Scientist: Which surface of the terminase small subunit does this nanobody cover?

Colleague: It covers one face of a helix near the target's C-terminus, where an isoleucine lies among charged residues, along with a neighbouring loop and strand. All structures and outcomes here come from prediction rather than measurement, and real binding may differ.

Scientist: The target sequence is MAKAEKTRCSNQWTEARYNSFIKSGIRSLTRKWKPMFDALKEAQTERKINPKTGKLAMHYKCAMCGNDSPLKEVAVDHINPIVPVDHEASWDEIIERALVEVDGFQVLCKEPCHKIKTKEENDARREFKKSRDS

The starting nanobody is QVQLVETGGGLVQAGGSLRLSCAASGNIDSPGISGWFRQAPGKQRELVAAITSAGSEDYADSVKGRFTISRDNTKGSVYLQMNSLKPEDTAVYYCAAWVISPRNGFPLYWGRGTQVTVSS

Predicted structure:
């Protein structure tokens, strides 16, 4: 039950907090990454009435269910999550997983498909951490 | 490679029950998400139920309390128990699986579908 040492950021942060800070920064970079926008463009279907707003909007095809949805109802998803679910990763690996080309992304509807994939990834990480710590 | 095969569809009266089964015809590296989708004529495909590798379940609102998803990890089979069936449940039901693959992400496999028809 030893406390985690605070050895980073003028002894204010644990290693875990330092790592989380970096991972957040890397994820932030992906929002400006052209292949993410290319993946979204490739998922376009047609402009049609958004049933929630009554207005014409571009729709995007979900890679899991095949339905299309307007922009605010889709997410551009890393097919392989930035943080692996089944092993510890170096920073080089995390960067390579984050900044993939267009074929490493897919577009998913936020509900239900992106939510379900995220749930599986979180469950898998939890199981990995349990097996690692035993 | 991997083929998913659904069984258990058919014709049933409203209020009745059916149990759908889904089996894989091949090797699966590591089971991930398994789920059931359905598509009625003229409608978009919708998720009915999903189960994660850890056993967490998710259901469409329209089937909560009536349908139950389960998985036999020993056999690699996925099931959908459908109770209190309504004519609105009439659709082709598809089994789907997302397999965890360190090299290839989450490959998605689909079954060919099985017809479920609920008569009033």
């Amino acid at each position: 039950m030893a406390k985690a040492e605070k050895t980073r950021c003028s002894n204010q942060w644990t290693e875990a907090r330092y790592n989380s800070f970096i991972k957040s920064g890397i994820r932030s970079l992906t929002r400006k990454w052209k292949p993410m926008f290319d993946a979204l463009k490739e998922a376009q279907t047609e402009r049609k009435i958004n049933p929630k707003t009554g207005k014409l909007a571009m729709h995007y095809k979900c890679a899991m269910c095949g339905n299309d949805s307007p922009l605010k109802e889709v997410a551009v998803d890393h097919i392989n999550p930035i943080v692996p679910v089944d092993h510890e990763a170096s920073w080089d690996e995390i960067i390579e997983r984050a900044l993939v080309e267009v074929d490493g992304f897919q577009v998913l509807c936020k509900e239900p498909c992106h939510k379900i994939k995220t749930k599986e990834e979180n469950d898998a990480r939890r199981e990995f951490k349990k097996s690692r710590d035993s | 490679q991997v083929q998913l095969v659904e069984t258990g569809g058919g014709l049933v009266q409203a209020g009745g029950s059916l149990r759908l089964s889904c089996a894989a015809s091949g090797n699966i590296d590591s089971p991930g998400i398994s789920g059931w989708f359905r598509q009625a004529p003229g409608k978009q495909r919708e998720l009915v139920a999903a189960i994660t590798s850890a056993g967490s379940e998710d259901y469409a609102d329209s089937v909560k309390g009536r349908f139950t998803i389960s998985r036999d990890n020993t056999k690699g089979s996925v099931y959908l128990q459908m109770n209190s069936l309504k004519p609105e449940d009439t659709a082709v039901y598809y089994c789907a699986a997302w397999v965890i693959s360190p090299r290839n992400g989450f490959p998605l496999y689909w079954g060919r579908g099985t017809q479920v028809t609920v008569s009033s």

Numbering runs sequentially along each chain, with no antibody scheme. Do the binder substitutions D58F and I100R together push affinity up or down?

Colleague: Up, by prediction. D58, in CDR2, has no steady contact, whereas F58 lies against the target's K115, I116 and K119. An aromatic ring plausibly suits the isoleucine and the hydrocarbon stems of the lysines. In CDR3, R100 only grazes the target's E120, as I100 does. The binder's L47 and A50 lose contact with I116, and its T52 with K119. F58 looks the likelier contributor, but this variant doesn't separate the two. Both are carried forward.

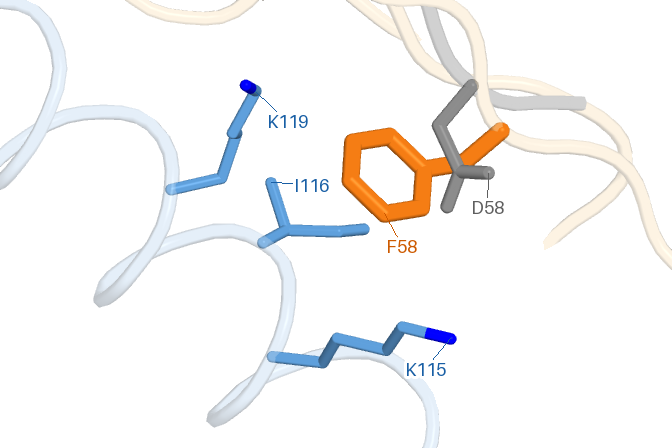
D58F beside target K115, I116 and K119, with the old side chain gray, the new one orange and target residues blue. In every panel, a dashed line is a polar contact in that particular model; only those that persist from model to model count as bonds in the text.

Scientist: Is complex formation favoured or disfavoured by R100N?

Colleague: Neither, in the prediction. Asparagine gives up the marginal contact with the target's E120. In the framework, F37 gains the target's M64, while L47 loses the target's P112. Arginine seems inessential at this stage, but it stays.

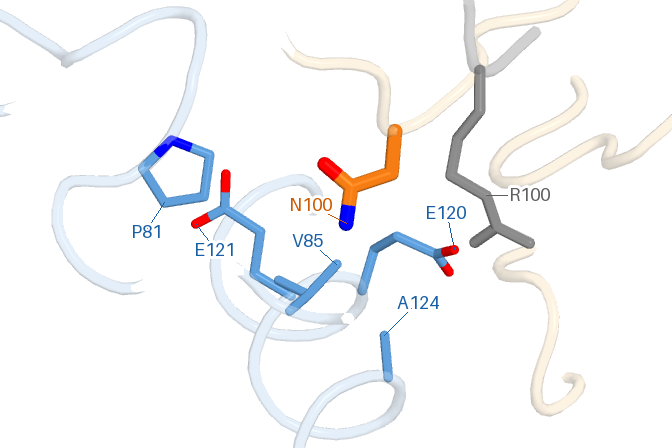
R100N with target P81, V85, E120, E121 and A124.

Scientist: After P31N, does the nanobody bind more or less avidly?

Colleague: Apparently neither; modelled binding looks unchanged. Proline and asparagine both just brush the target's E120 from CDR1, so there is probably little to gain or lose. P31 stays.

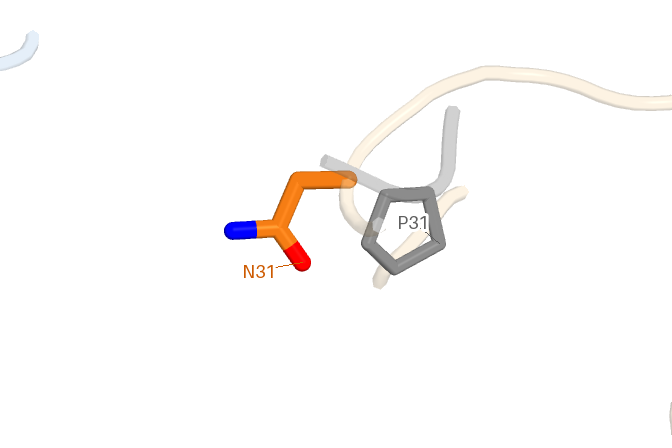
P31N, with no target residue close enough to be drawn.

Scientist: Is binding gained or reduced with F106I?

Colleague: Neither, as computed. In the best design so far, this CDR3 ring only skims the target's E120, and isoleucine has no steady contact. Losing so light a touch seems to cost little. F106 remains.

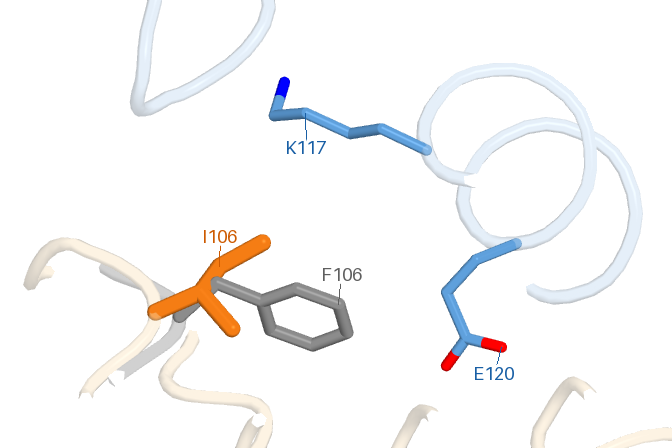
F106I with target K117 and E120.

Scientist: Would you call an A54H variant a stronger or weaker binder?

Colleague: Neither; it is predicted to be comparable. Both residues rest against the target's D123 from CDR2. The larger histidine appears to fit without finding another partner, and alanine is kept.

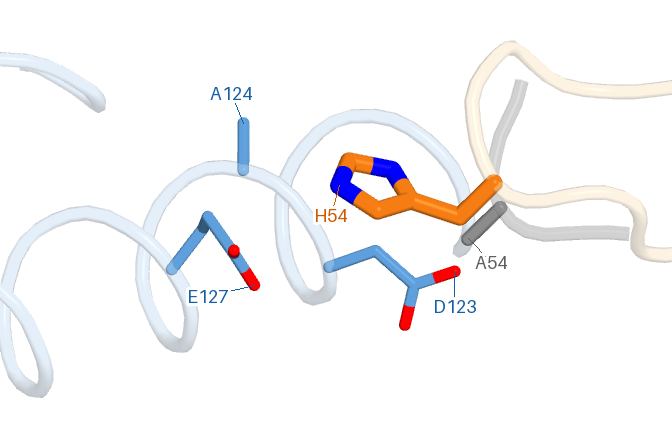
A54H with target D123, A124 and E127.

Scientist: Does R100K compromise binding relative to the best design so far?

Colleague: No, it is expected to match it. Lysine preserves both the positive charge and the faint contact with the target's E120, so little changes at the interface. R100 stays.

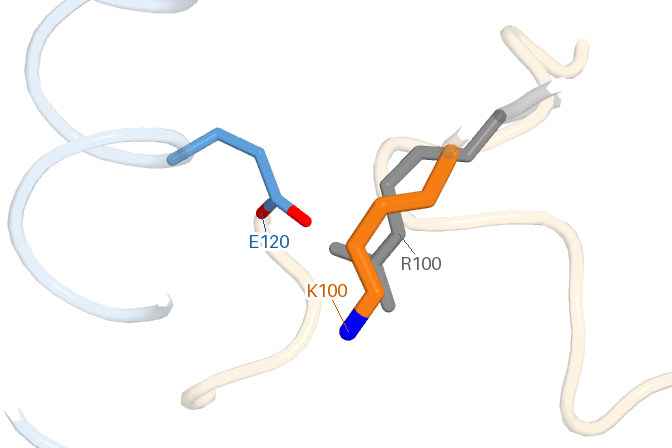
R100K with target E120.

Scientist: Which way does I33E push affinity?

Colleague: Down, the prediction says. I33, in CDR1, sits against the target's I116 and E120. Glutamate reaches the same residues, but puts a carboxylate beside a nonpolar side chain and close to another negative charge. Repulsion and the cost of partly burying a charge could both contribute. Isoleucine is retained.

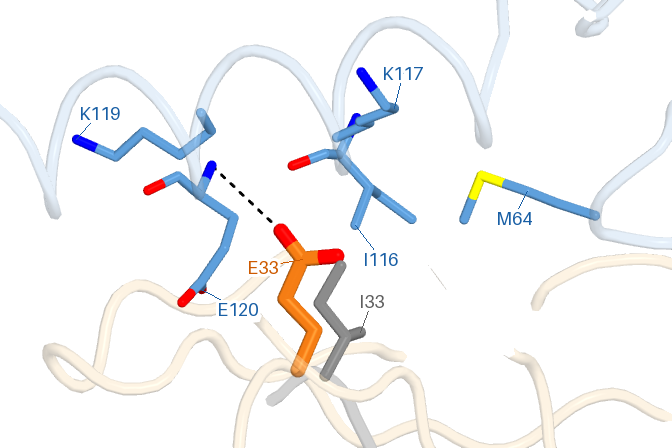
I33E with target M64, I116, K117, K119 and E120.

Scientist: Does G105A favour or disfavour the complex?

Colleague: Neither; predicted formation is unaffected. This CDR3 position trades a glancing contact with the target's I79 for one with its N80. The binder's R45 also gains a hydrogen bond to the backbone of target C65, without evident benefit. Glycine stays.

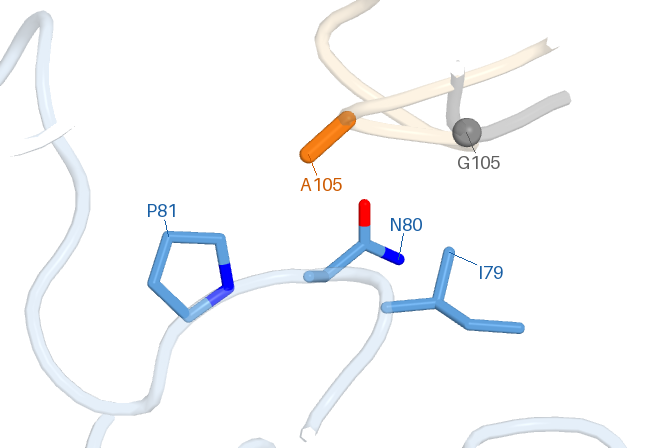
G105A with target I79, N80 and P81.

Scientist: Is binding more or less avid after W98Q?

Colleague: Apparently neither, as modelled. W98, in CDR3, leans on the target's M64, which glutamine hardly reaches. Meanwhile, binder T52 gains a hydrogen bond to target D123, and binder W110 meets target C65. Those gains may offset the loss, or the large ring may contribute little. The substitution isn't adopted.

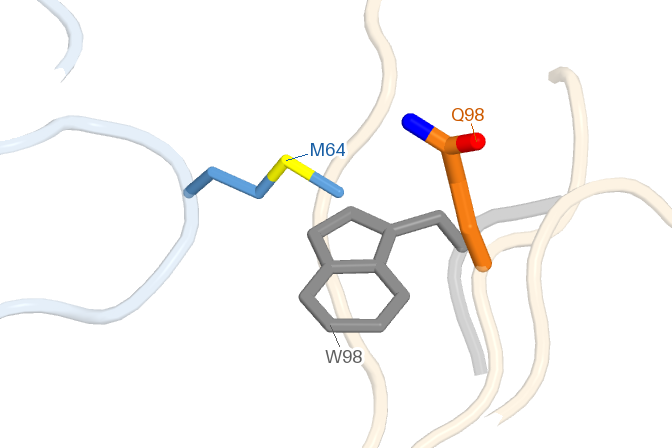
W98Q with target M64.

Scientist: Is binding gained or reduced with I33K and L108I together?

Colleague: Greatly reduced, by prediction. Beforehand, I33 contacts the target's I116 and E120, and L108, in CDR3, contacts its M64. Afterwards the nanobody cannot be placed reliably, so there are no new contacts to interpret. Lysine might seem a good partner for E120, but position 33 may need a nonpolar side chain, which would also fit I33E. Altered branching at 108 could equally matter, so neither substitution takes the blame alone. Both are dropped.

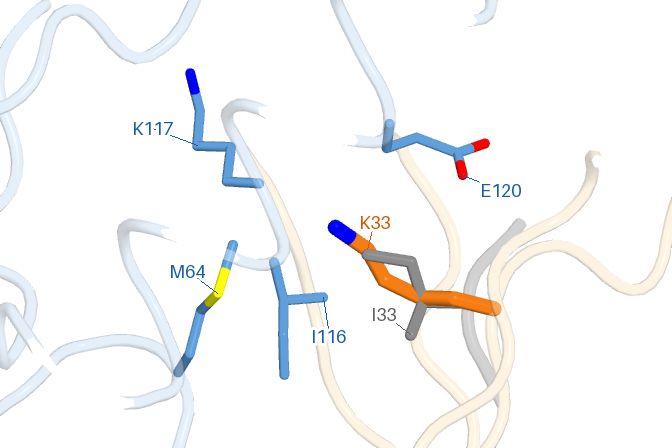
I33K with target M64, I116, K117 and E120.

Scientist: Would P107N make a stronger or weaker binder?

Colleague: Stronger, as computed. Neither residue has a steady target contact at this CDR3 position, so the contacts don't explain it. Proline restricts the backbone, and replacing it might let the loop settle differently, though that is conjecture. N107 joins F58 and R100 in the best design so far.

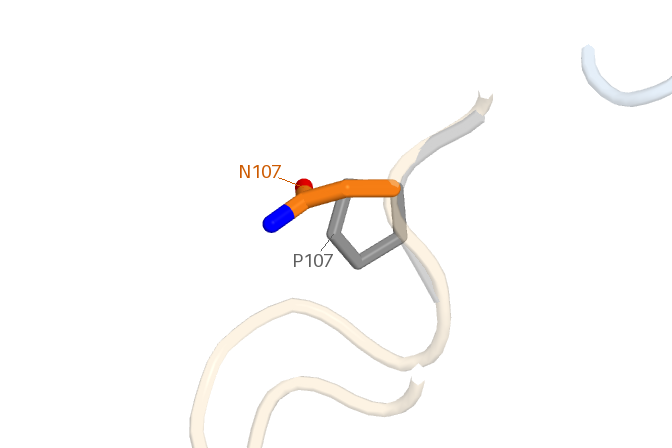
P107N, with no target residue near enough to be drawn.

Scientist: Does G32L compromise binding relative to that design?

Colleague: No, predicted binding matches it. Leucine in CDR1 settles against the target's E120, which glycine only grazes. The binder's L47 and A50 regain target I116, and its T52 meets E120. A fuller set of contacts need not mean a better design, and G32 stays.

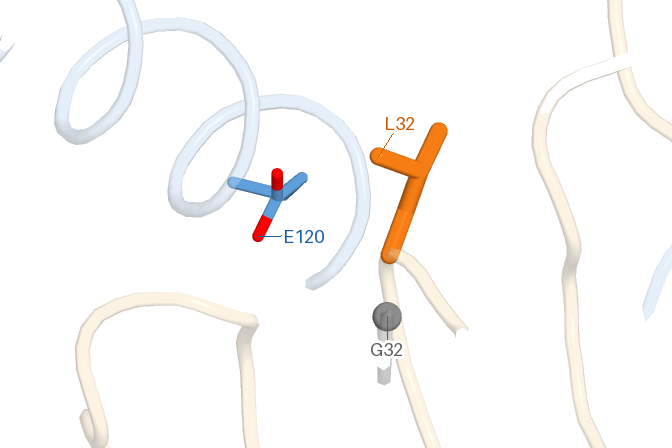
G32L with target E120.

Scientist: With N107 in place, does R100K move affinity up or down?

Colleague: In neither direction, the prediction suggests. R100 now forms a salt bridge with the target's E120, whereas lysine merely brushes its V85. Since the bridge goes without a clear penalty, it probably isn't a mainstay of the interface. Arginine remains.

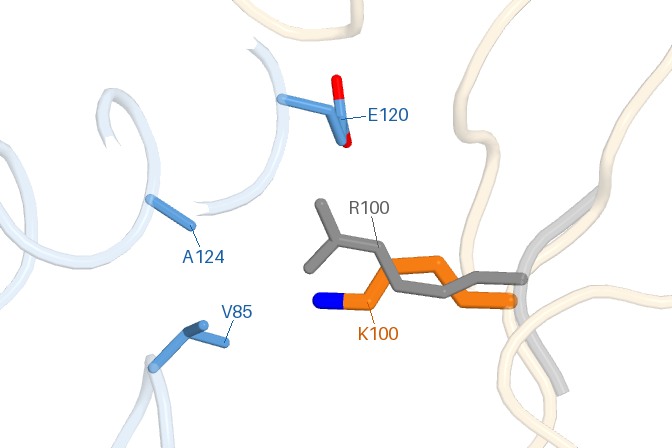
R100K with target V85, E120 and A124.

Scientist: Is complex formation favoured or disfavoured by F58E with G105L?

Colleague: Disfavoured, as modelled. E58 forms salt bridges with the target's K115 and K119, replacing the ring's packing against those lysines and I116. L105 rests on target I79, where glycine only skims I79 and N80. Binder L47 and A50 also gain I116, and binder T52 gains target E120. Exposed salt bridges may be poor compensation for nonpolar packing, but leucine could also strain a loop shaped around glycine. The causes aren't separated, and neither substitution is kept.

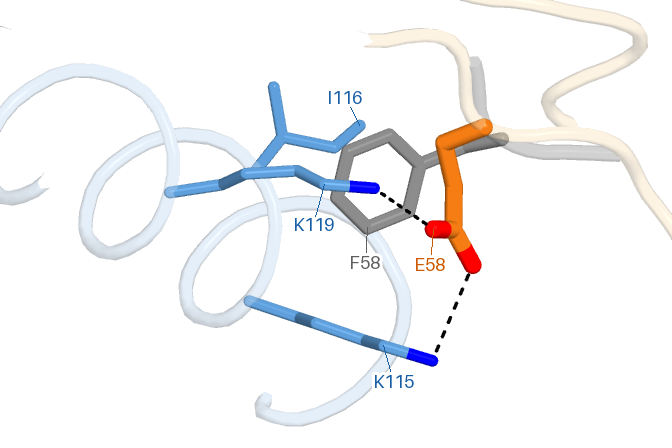
F58E with target K115, I116 and K119.

Scientist: After A50K, does the nanobody bind more or less avidly?

Colleague: Far less avidly, by prediction. A50, in CDR2, lies just within reach of the target's I116, and with lysine no dependable bound arrangement emerges. I infer that a long, charged side chain fits badly so near that nonpolar residue. Alanine stays.

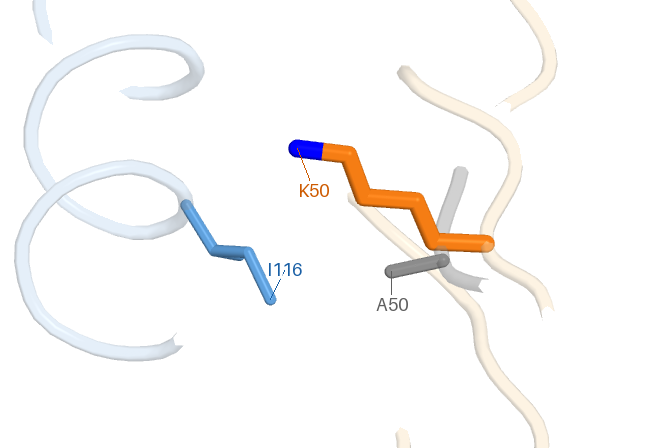
A50K with target I116.

Scientist: Is binding gained or reduced with N104R?

Colleague: Neither; it is expected to be unchanged. N104, in CDR3, lightly touches the target's I79. Arginine extends to the target's N80 and D103 too, but all these contacts are marginal, and no salt bridge forms. Asparagine is kept.

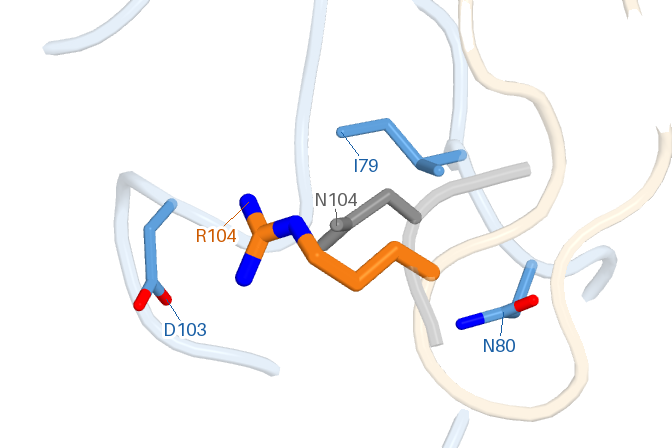
N104R with target I79, N80 and D103.

Scientist: Would you call a W98M variant stronger or weaker?

Colleague: Stronger, in the prediction. In the best design so far, W98 lies against the target's M64 and hydrogen-bonds to its backbone. Methionine loses that bond but keeps the packing. The binder's R103 also gains contact with target N80 and a backbone hydrogen bond to target R97, despite bringing like charges close. A slimmer, flexible side chain may let CDR3 settle while holding a nonpolar contact that glutamine largely loses. M98 is carried forward.

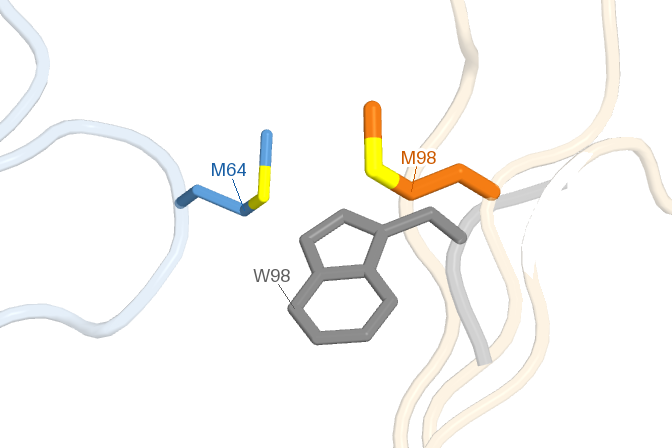
W98M with target M64.

Scientist: Which design is best overall?

Colleague: The one carrying D58F, W98M, I100R and P107N. It is predicted to bind far better than the start, with a confidently modelled interface. Its sequence is QVQLVETGGGLVQAGGSLRLSCAASGNIDSPGISGWFRQAPGKQRELVAAITSAGSEFYADSVKGRFTISRDNTKGSVYLQMNSLKPEDTAVYYCAAMVRSPRNGFNLYWGRGTQVTVSS

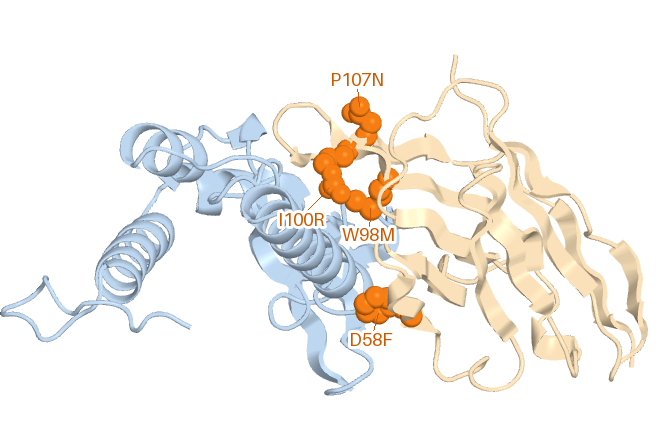
The whole final complex, with the target pale blue, the binder pale orange and side chains that differ from the start as orange spheres.

Scientist: So what does this target want from a binder?

Colleague: The predictions favor nonpolar cover at two places. Around the target's I116, the binder supplies I33, L47 and the aromatic F58, with a small A50 nearby. At the target's M64 and C65, it supplies M98, L108 and F37, and flexible methionine does better at 98 than tryptophan.

Polar contacts surround these patches. Binder S53 and R100 engage target E120, while binder Q44 and R45 meet the target strand at N67 and D68. In CDR3, R103 forms a salt bridge with target E96, N104 hydrogen-bonds to target V85 and D86, and the G105 backbone bonds to target N80. Their individual worth is uncertain, since single substitutions at 100, 104 and 105 make little difference in earlier designs. At 107, asparagine is preferred to proline even without a steady contact.

The predictions argue against charge near the target's I116, most clearly glutamate at binder position 33 and lysine at 50. Lysine at 33 and glutamate at 58 are suspect too, though each appears only alongside another substitution. For all the charges on this helix, the favored designs keep its isoleucine covered with nonpolar side chains.